Biochemist: The target is a putative pre-16S rRNA nuclease from Mycoplasmatota.

Target sequence: MRKLGLDLGNRTLGIALSDELGFLASGLETFRFEEKDFKSALDYTLKVIVQYNVDSVVLGLPKNMDGSLGEQANLTKEFKLDLERESNIKVILWDERLTSRMASNMMKSQNLKRKKRKKDIDKMAAIIILQGYLDSQG

Starting nanobody sequence: QVQLQESGGGLVQAGGSLRLSCAASGSFFSIALAGWYRQAPGKQREFVAISFRDRTEYAGSVKGRFTISRDNAKNTVYLQMNSLEPEDTAVYYCNVKTAFNNYWGQGTQVTVSA

This is the structural model for those sequences.
Amino acid sequence: MRKLGLDLGNRTLGIALSDELGFLASGLETFRFEEKDFKSALDYTLKVIVQYNVDSVVLGLPKNMDGSLGEQANLTKEFKLDLERESNIKVILWDERLTSRMASNMMKSQNLKRKKRKKDIDKMAAIIILQGYLDSQG
Amino acid sequence: QVQLQESGGGLVQAGGSLRLSCAASGSFFSIALAGWYRQAPGKQREFVAISFRDRTEYAGSVKGRFTISRDNAKNTVYLQMNSLEPEDTAVYYCNVKTAFNNYWGQGTQVTVSA
């Protein structure tokens, strides 16, 4: 019913959640963990999935500008496999290059004031990832 | 911070019409998910209608009778309720949800007499 959007960094997990109809992505929080302690990020994600009755996860996939995959993309793919194994729900990788263009235009049209705190910026990335996916489905 | 001001409720005979309004303060209304929910005595709050950009969705019980619309210049969402029935009697709540916040109105009473 609800979709979950994730932006996985080495020390932070940006989390966004959709409404029950899948129209709007809203920021939920930025979860911090010790560098590369992805088990903590996974465990927290599993808790959020149960708490909000999430039926699928949209996980941002970082790519280089030429489309090649770097080290962060490989870590993200491993997180997807672990999350699918532990939750039995679908995890969709979403190319952040596509999301960045569409979301940047949307953010300008919303006349949003710039946020200065890093955790708010990380939450914004998860919102952009999830909203990009939701817009592609409709 | 968004504040919501609901209006338009009241008493109406069955078959009549009412138009609810919900004015929101704030600069992000045009990208907000705006909608209406209702709660009859002794029941859970239930979905009525939502508007997001050019998309709308209705509860089955009101489809064809109610129309949601929005005026982004006035930061206002409307619910036109036609062919009202006694079972539409409830407190109607405006909901405005943004990427960062979720706001609820205080509610406006709609009473439909037989």

Structural biologist: Every structure and outcome here is a computed prediction, with no binding measurements behind it.

Biochemist: With tryptophan in place of the binder's Phe52, numbering straight along the chain, would you expect stronger or weaker binding?

Structural biologist: Neither; predicted binding is comparable. Phe52, in CDR2, rests against Phe23 and Leu24 in a target loop. Tryptophan keeps that contact and adds a hydrogen bond to the Phe23 backbone, with no clear benefit. The starting design remains the current lead.

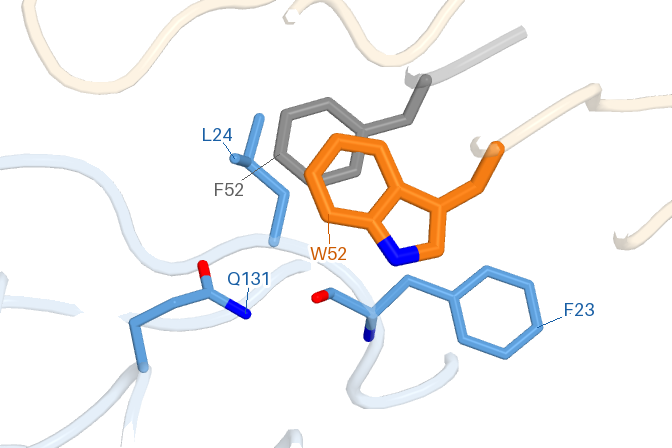
Tryptophan in place of Phe52 near target Phe23 and Leu24, with the old side chain gray, the new one orange and target residues blue. The close-ups each come from a single predicted structure, whose polar contacts are dashed; the text follows the consensus of the predictions, so the two can differ.

Biochemist: Claim: arginine in place of Leu33 makes a better binder than the current lead. Agree or disagree?

Structural biologist: Disagree; it is predicted to bind far worse. Leu33, in CDR1, lies against the target's Asp19 and Leu24. Arginine might seem a partner for the aspartate, but the variant has no reliable placement on the target. A long, charged side chain probably suits this partly greasy spot poorly.

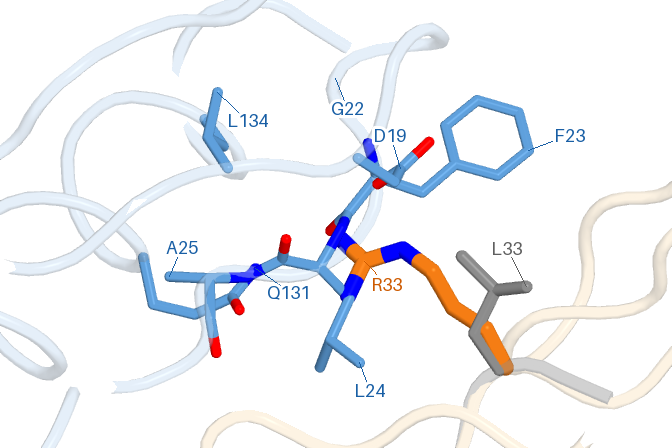
Arginine in place of Leu33, overlaid on the earlier design's pose, near target Asp19, Phe23 and Leu24.

Biochemist: Is binding diminished with phenylalanine in place of Ile50?

Structural biologist: Yes, the prediction is weaker. Ile50, in CDR2, meets the target's Leu21 and Phe23, and with phenylalanine the binding arrangement becomes uncertain. Both residues are hydrophobic, so I suspect the ring is too bulky or the wrong shape. Ile50 stays.

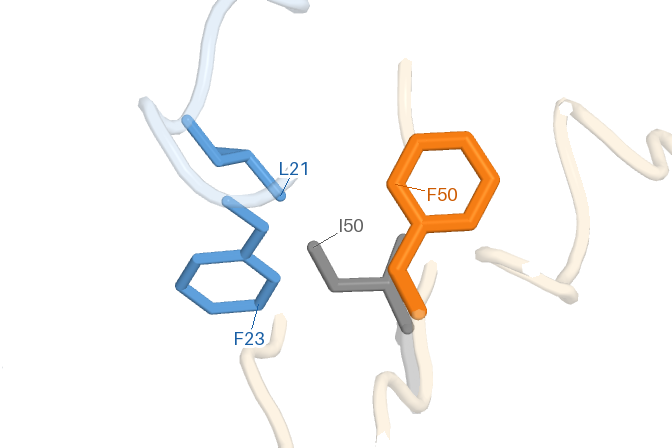
Phenylalanine in place of Ile50, beside target Leu21 and Phe23.

Biochemist: What is the outcome of serine in place of Lys97 together with arginine in place of Phe100?

Structural biologist: A large predicted reduction. Both sit in CDR3, where Lys97 touches the target's Leu24 and Phe100 covers its Ile127. Serine would remove a possible repulsion from the target's Arg2, while arginine brings charge to a hydrophobic contact. The variant finds no convincing fit, and I can't divide the blame between the changes.

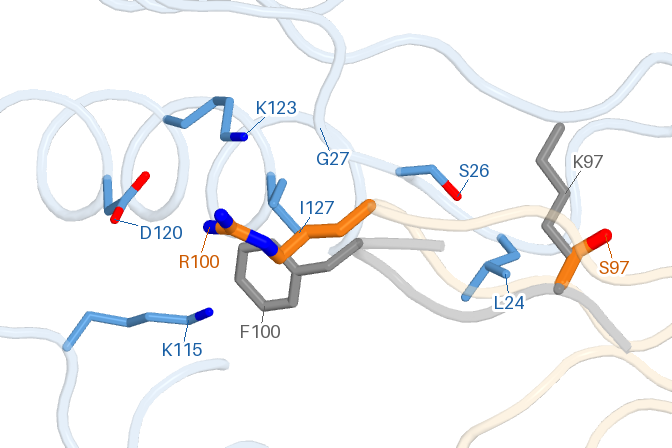
Serine in place of Lys97 and arginine in place of Phe100, overlaid on the earlier design's pose, near target Leu24, Asp120 and Ile127.

Biochemist: Suppose I put tyrosine in place of Ala99. What happens to binding?

Structural biologist: Predicted binding increases. Ala99, in CDR3, touches the target's Ile127 and makes a backbone-to-backbone hydrogen bond with its Gly27. Tyrosine preserves both and reaches Leu24, Met106 and Gln131 too, so its ring seems to fill space that alanine leaves empty. The binder's Leu33 also picks up Phe23. This design becomes the current lead.

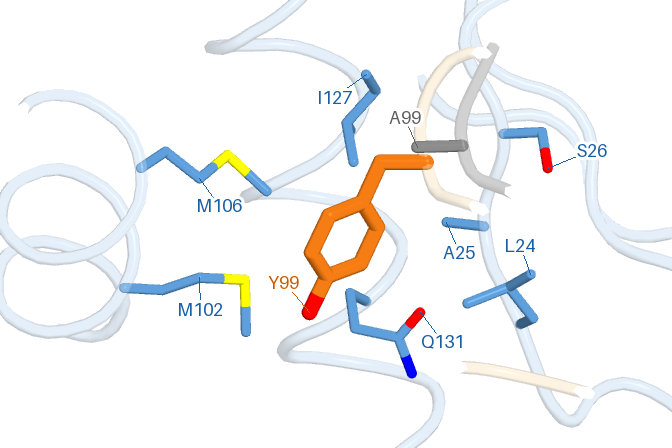
Tyrosine in place of Ala99, among target Leu24, Met106, Ile127 and Gln131.

Biochemist: Would glycine in place of Lys97 make that design stronger or weaker?

Structural biologist: Weaker, by prediction. Lys97 now only grazes the target's Leu24, as does glycine, so the local contacts explain little. Elsewhere, the binder's Glu57 loses touch with target Leu21. Glycine may loosen the base of CDR3, but that is conjecture. We keep the lysine.

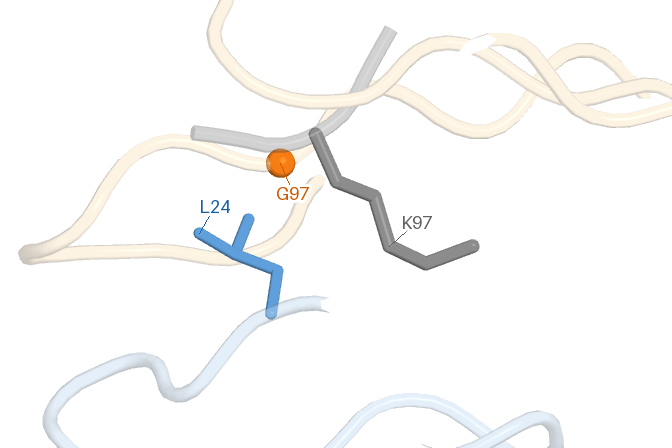
Glycine in place of Lys97, near target Leu24.

Biochemist: Claim: valine in place of Ile50, plus tryptophan in place of Phe100, beats the current lead. Do you agree?

Structural biologist: Agree, it is predicted to bind better. Valine retains the target's Phe23 but gives up Leu21. Phe100 lies against the target's Asp120, Met124 and Ile127; tryptophan extends that footprint to Met106, Ser109 and Gln110, with hydrogen bonds to Ser109 and the Met106 backbone. The binder's Phe28 also reaches Ser109, and its Ile31 and Tyr99 reach Asn105. The broader ring is a plausible cause, although the changes come together and neither can claim the gain. Both enter the current lead.

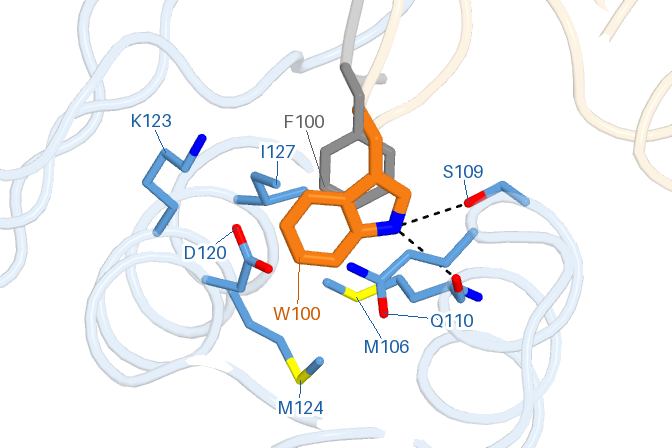
Tryptophan in place of Phe100, among target Met106, Ser109, Gln110, Asp120, Met124 and Ile127.

Biochemist: Does isoleucine in place of Phe52 diminish binding?

Structural biologist: Yes, sharply, in the model. Isoleucine still meets the target's Phe23 and Leu24, but Glu57 loses target Leu21, Tyr99 loses Asn105, and Trp100 loses its hydrogen bond to Met106. Since tryptophan is tolerated here, a flat aromatic face may help seat the whole binder. Phe52 stays.

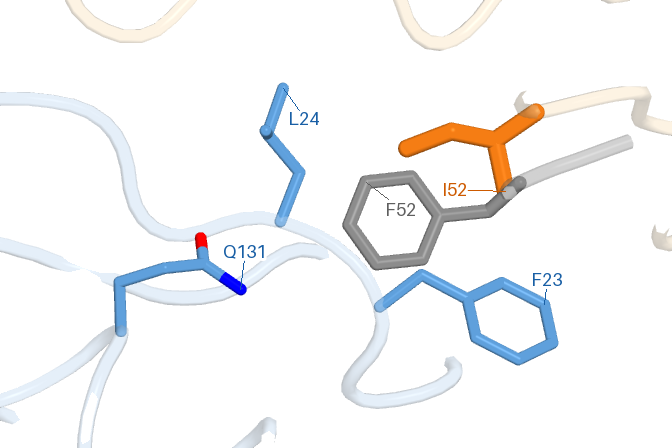
Isoleucine in place of Phe52, near target Phe23, Leu24 and Gln131.

Biochemist: What comes of valine in place of Leu33?

Structural biologist: A steep reduction in expected binding. Leucine spans the target's Asp19, Phe23 and Leu24, whereas the valine variant has no dependable docking position. Hydrophobicity alone appears insufficient, and the shorter side chain may lack the reach. The current lead is unchanged.

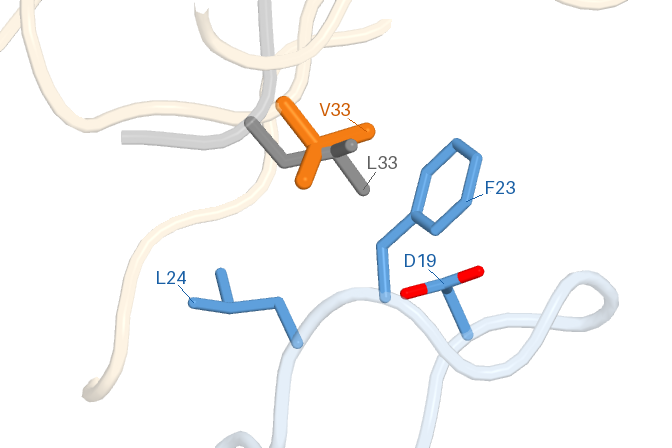
Valine in place of Leu33, near target Asp19, Phe23 and Leu24.

Biochemist: Say I introduce asparagine in place of Trp100. What happens?

Structural biologist: Predicted binding decreases greatly. Tryptophan lies across the target's helical surface around Met106, Met124 and Ile127, while asparagine holds no lasting contact. Tyr99 gains a hydrogen bond to target Gln110 but loses Leu24 and Asn105, and Ile31 loses Asn105 as well. A small polar group apparently cannot replace that broad ring, so Trp100 stays.

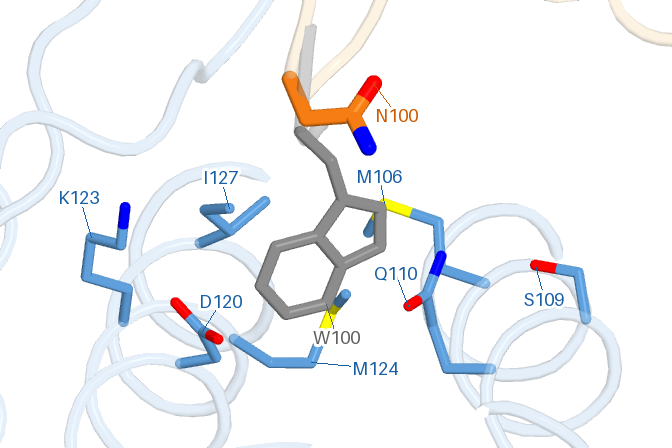
Asparagine in place of Trp100, near target Met106, Ser109, Gln110, Met124 and Ile127.

Biochemist: With tryptophan in place of the binder's Ser27, is the result stronger or weaker?

Structural biologist: Neither; the prediction is much as before. This CDR1 serine only brushes the target's Lys108, and tryptophan forms no consistent contact. A large ring seems to add little at the rim, where it finds nothing to settle against. We keep serine.

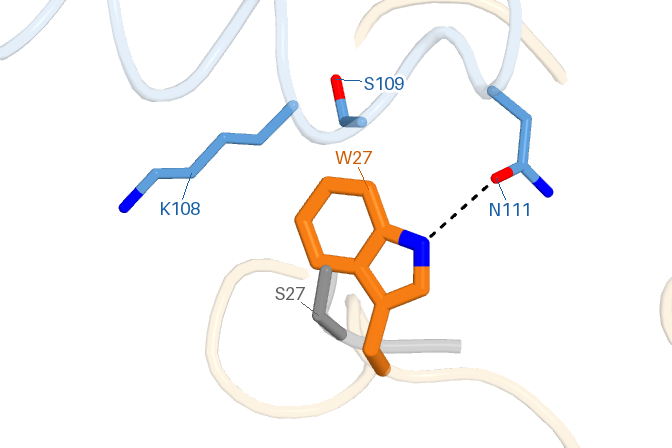
Tryptophan in place of Ser27, near target Lys108, Ser109 and Asn111.

Biochemist: Claim: asparagine in place of Leu33, with alanine in place of Thr98, improves on the current lead. Agree or disagree?

Structural biologist: Disagree; modelled binding is far worse. Leu33 nestles against the target's Asp19, Phe23 and Leu24, and Thr98, in CDR3, has a backbone hydrogen bond to its Ser26. How the variant would sit is unclear. Losing leucine fits the other results at position 33, but alanine could contribute too. Neither change is kept.

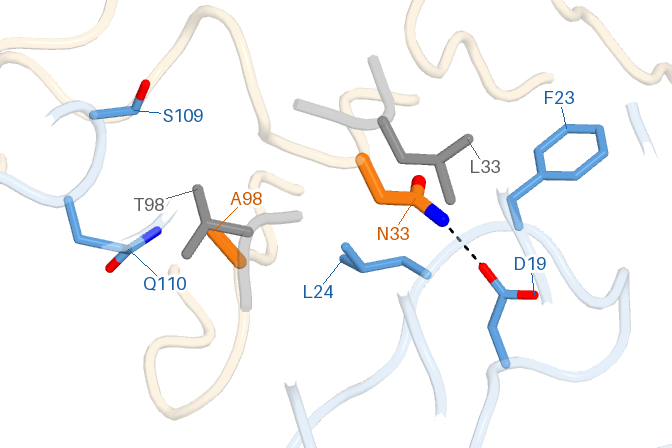
Asparagine in place of Leu33 and alanine in place of Thr98, with target Asp19, Phe23, Leu24, Ser109 and Gln110.

Biochemist: Is binding diminished with histidine in place of Leu33?

Structural biologist: Yes, the predicted drop is large. Histidine touches the same target residues, Asp19, Phe23 and Leu24, so the contacts alone don't explain it. Taken with arginine and valine, this suggests the site needs both leucine's shape and its nonpolar character. Leucine stays.

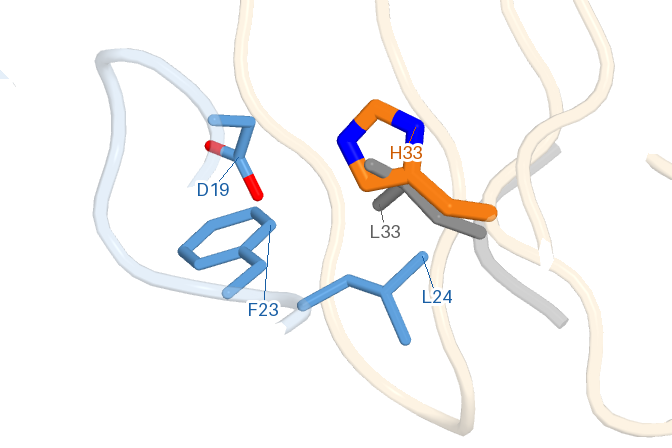
Histidine in place of Leu33, beside target Asp19, Phe23 and Leu24.

Biochemist: What is the outcome of leucine in place of Phe52?

Structural biologist: A large reduction in computed binding. Leucine keeps the target's Phe23 but loses Leu24. Isoleucine touches both and also fares badly, so that loss is unlikely to be the whole reason. What they share is the lack of an aromatic ring, and we keep phenylalanine.

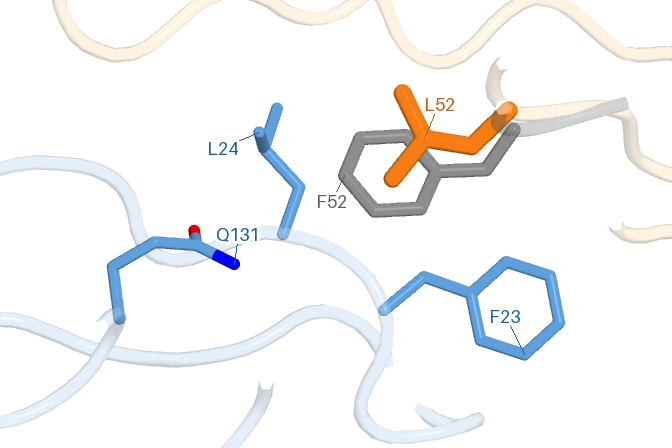
Leucine in place of Phe52, near target Phe23, Leu24 and Gln131.

Biochemist: If I put proline in place of Ile31, what happens to binding?

Structural biologist: It is predicted to increase. Ile31, in CDR1, leans on the target's Asn105, whereas proline just skims Leu24. Phe28 also loses target Ser109, Tyr99 loses Asn105, and Trp100 loses its hydrogen bond to Met106, so contacts don't account for the gain. Proline restricts the backbone and may steady the loop in a useful shape. This becomes the current lead.

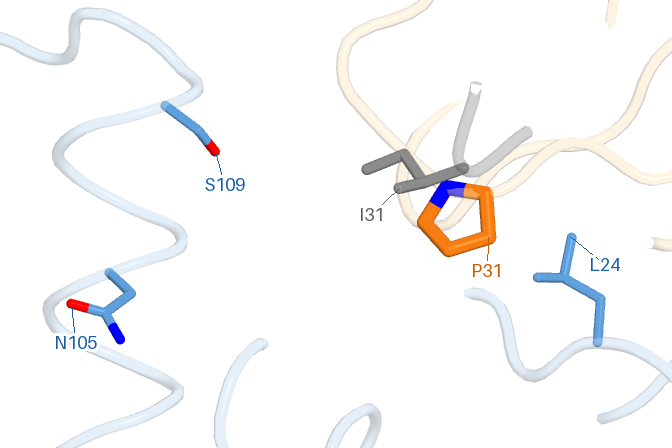
Proline in place of Ile31, near target Leu24, Asn105 and Ser109.

Biochemist: Would isoleucine in place of both Phe29 and Lys97 give a stronger or weaker binder?

Structural biologist: Much weaker, the model predicts. Phe29, in CDR1, has a backbone hydrogen bond to the target's Gln110, which becomes a simple touch with isoleucine. Ile97 meets target Leu24 more fully than lysine does, while Glu57 loses Phe23. Either change could be responsible, and neither is kept.

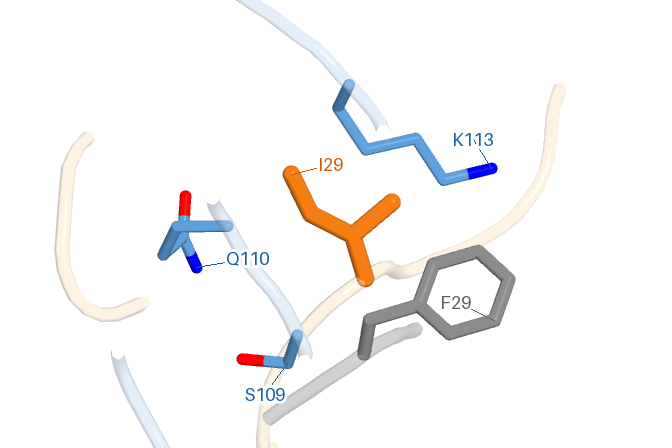
Isoleucine in place of Phe29, near target Ser109, Gln110 and Lys113.

Biochemist: Which design is best overall?

Structural biologist: The one carrying Pro31, Val50, Tyr99 and Trp100. It is predicted to bind far better than the start, with moderate confidence in its interface.

Final sequence: QVQLQESGGGLVQAGGSLRLSCAASGSFFSPALAGWYRQAPGKQREFVAVSFRDRTEYAGSVKGRFTISRDNAKNTVYLQMNSLEPEDTAVYYCNVKTYWNNYWGQGTQVTVSA

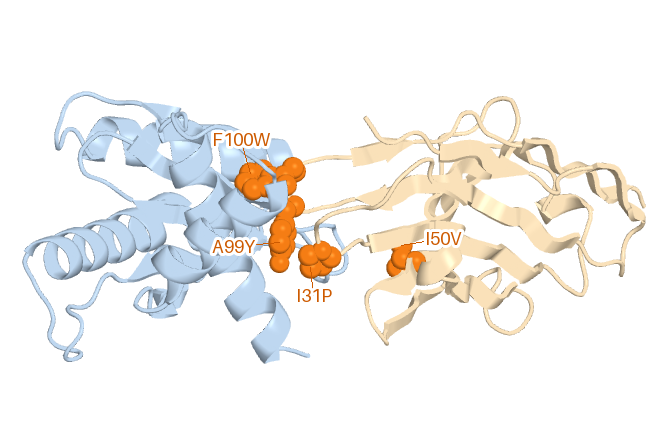
The whole final complex, with the target pale blue, the binder pale orange and side chains that differ from the start as orange spheres.

Biochemist: What does this target want from a binder?

Structural biologist: The predictions favor covering the hydrophobic residues of its loop and its helices together. At the loop around target Leu21, Phe23 and Leu24, they favor leucine at binder position 33, an aromatic ring at 52, and valine or isoleucine at 50, supported by Phe47, Arg55 and Glu57. Toward the helices, they favor large aromatics: Tyr99 links target Leu24 to Met106, Ile127 and Gln131, and Trp100 covers Met106, Gln110, Met124 and Ile127.

Polar contacts complete the modelled interface. Binder Thr98 and Tyr99 make backbone hydrogen bonds with target Ser26 and Gly27, Phe29 makes one with Gln110, and Arg53 forms a salt bridge with Asp135. Proline is favored at binder position 31, perhaps for loop shape.

The predictions argue against replacing Leu33, and against aliphatic side chains at 52, phenylalanine at 50, glycine at 97 or a small polar residue at 100. Extra bulk at the rim, as at binder position 27, brings no expected benefit.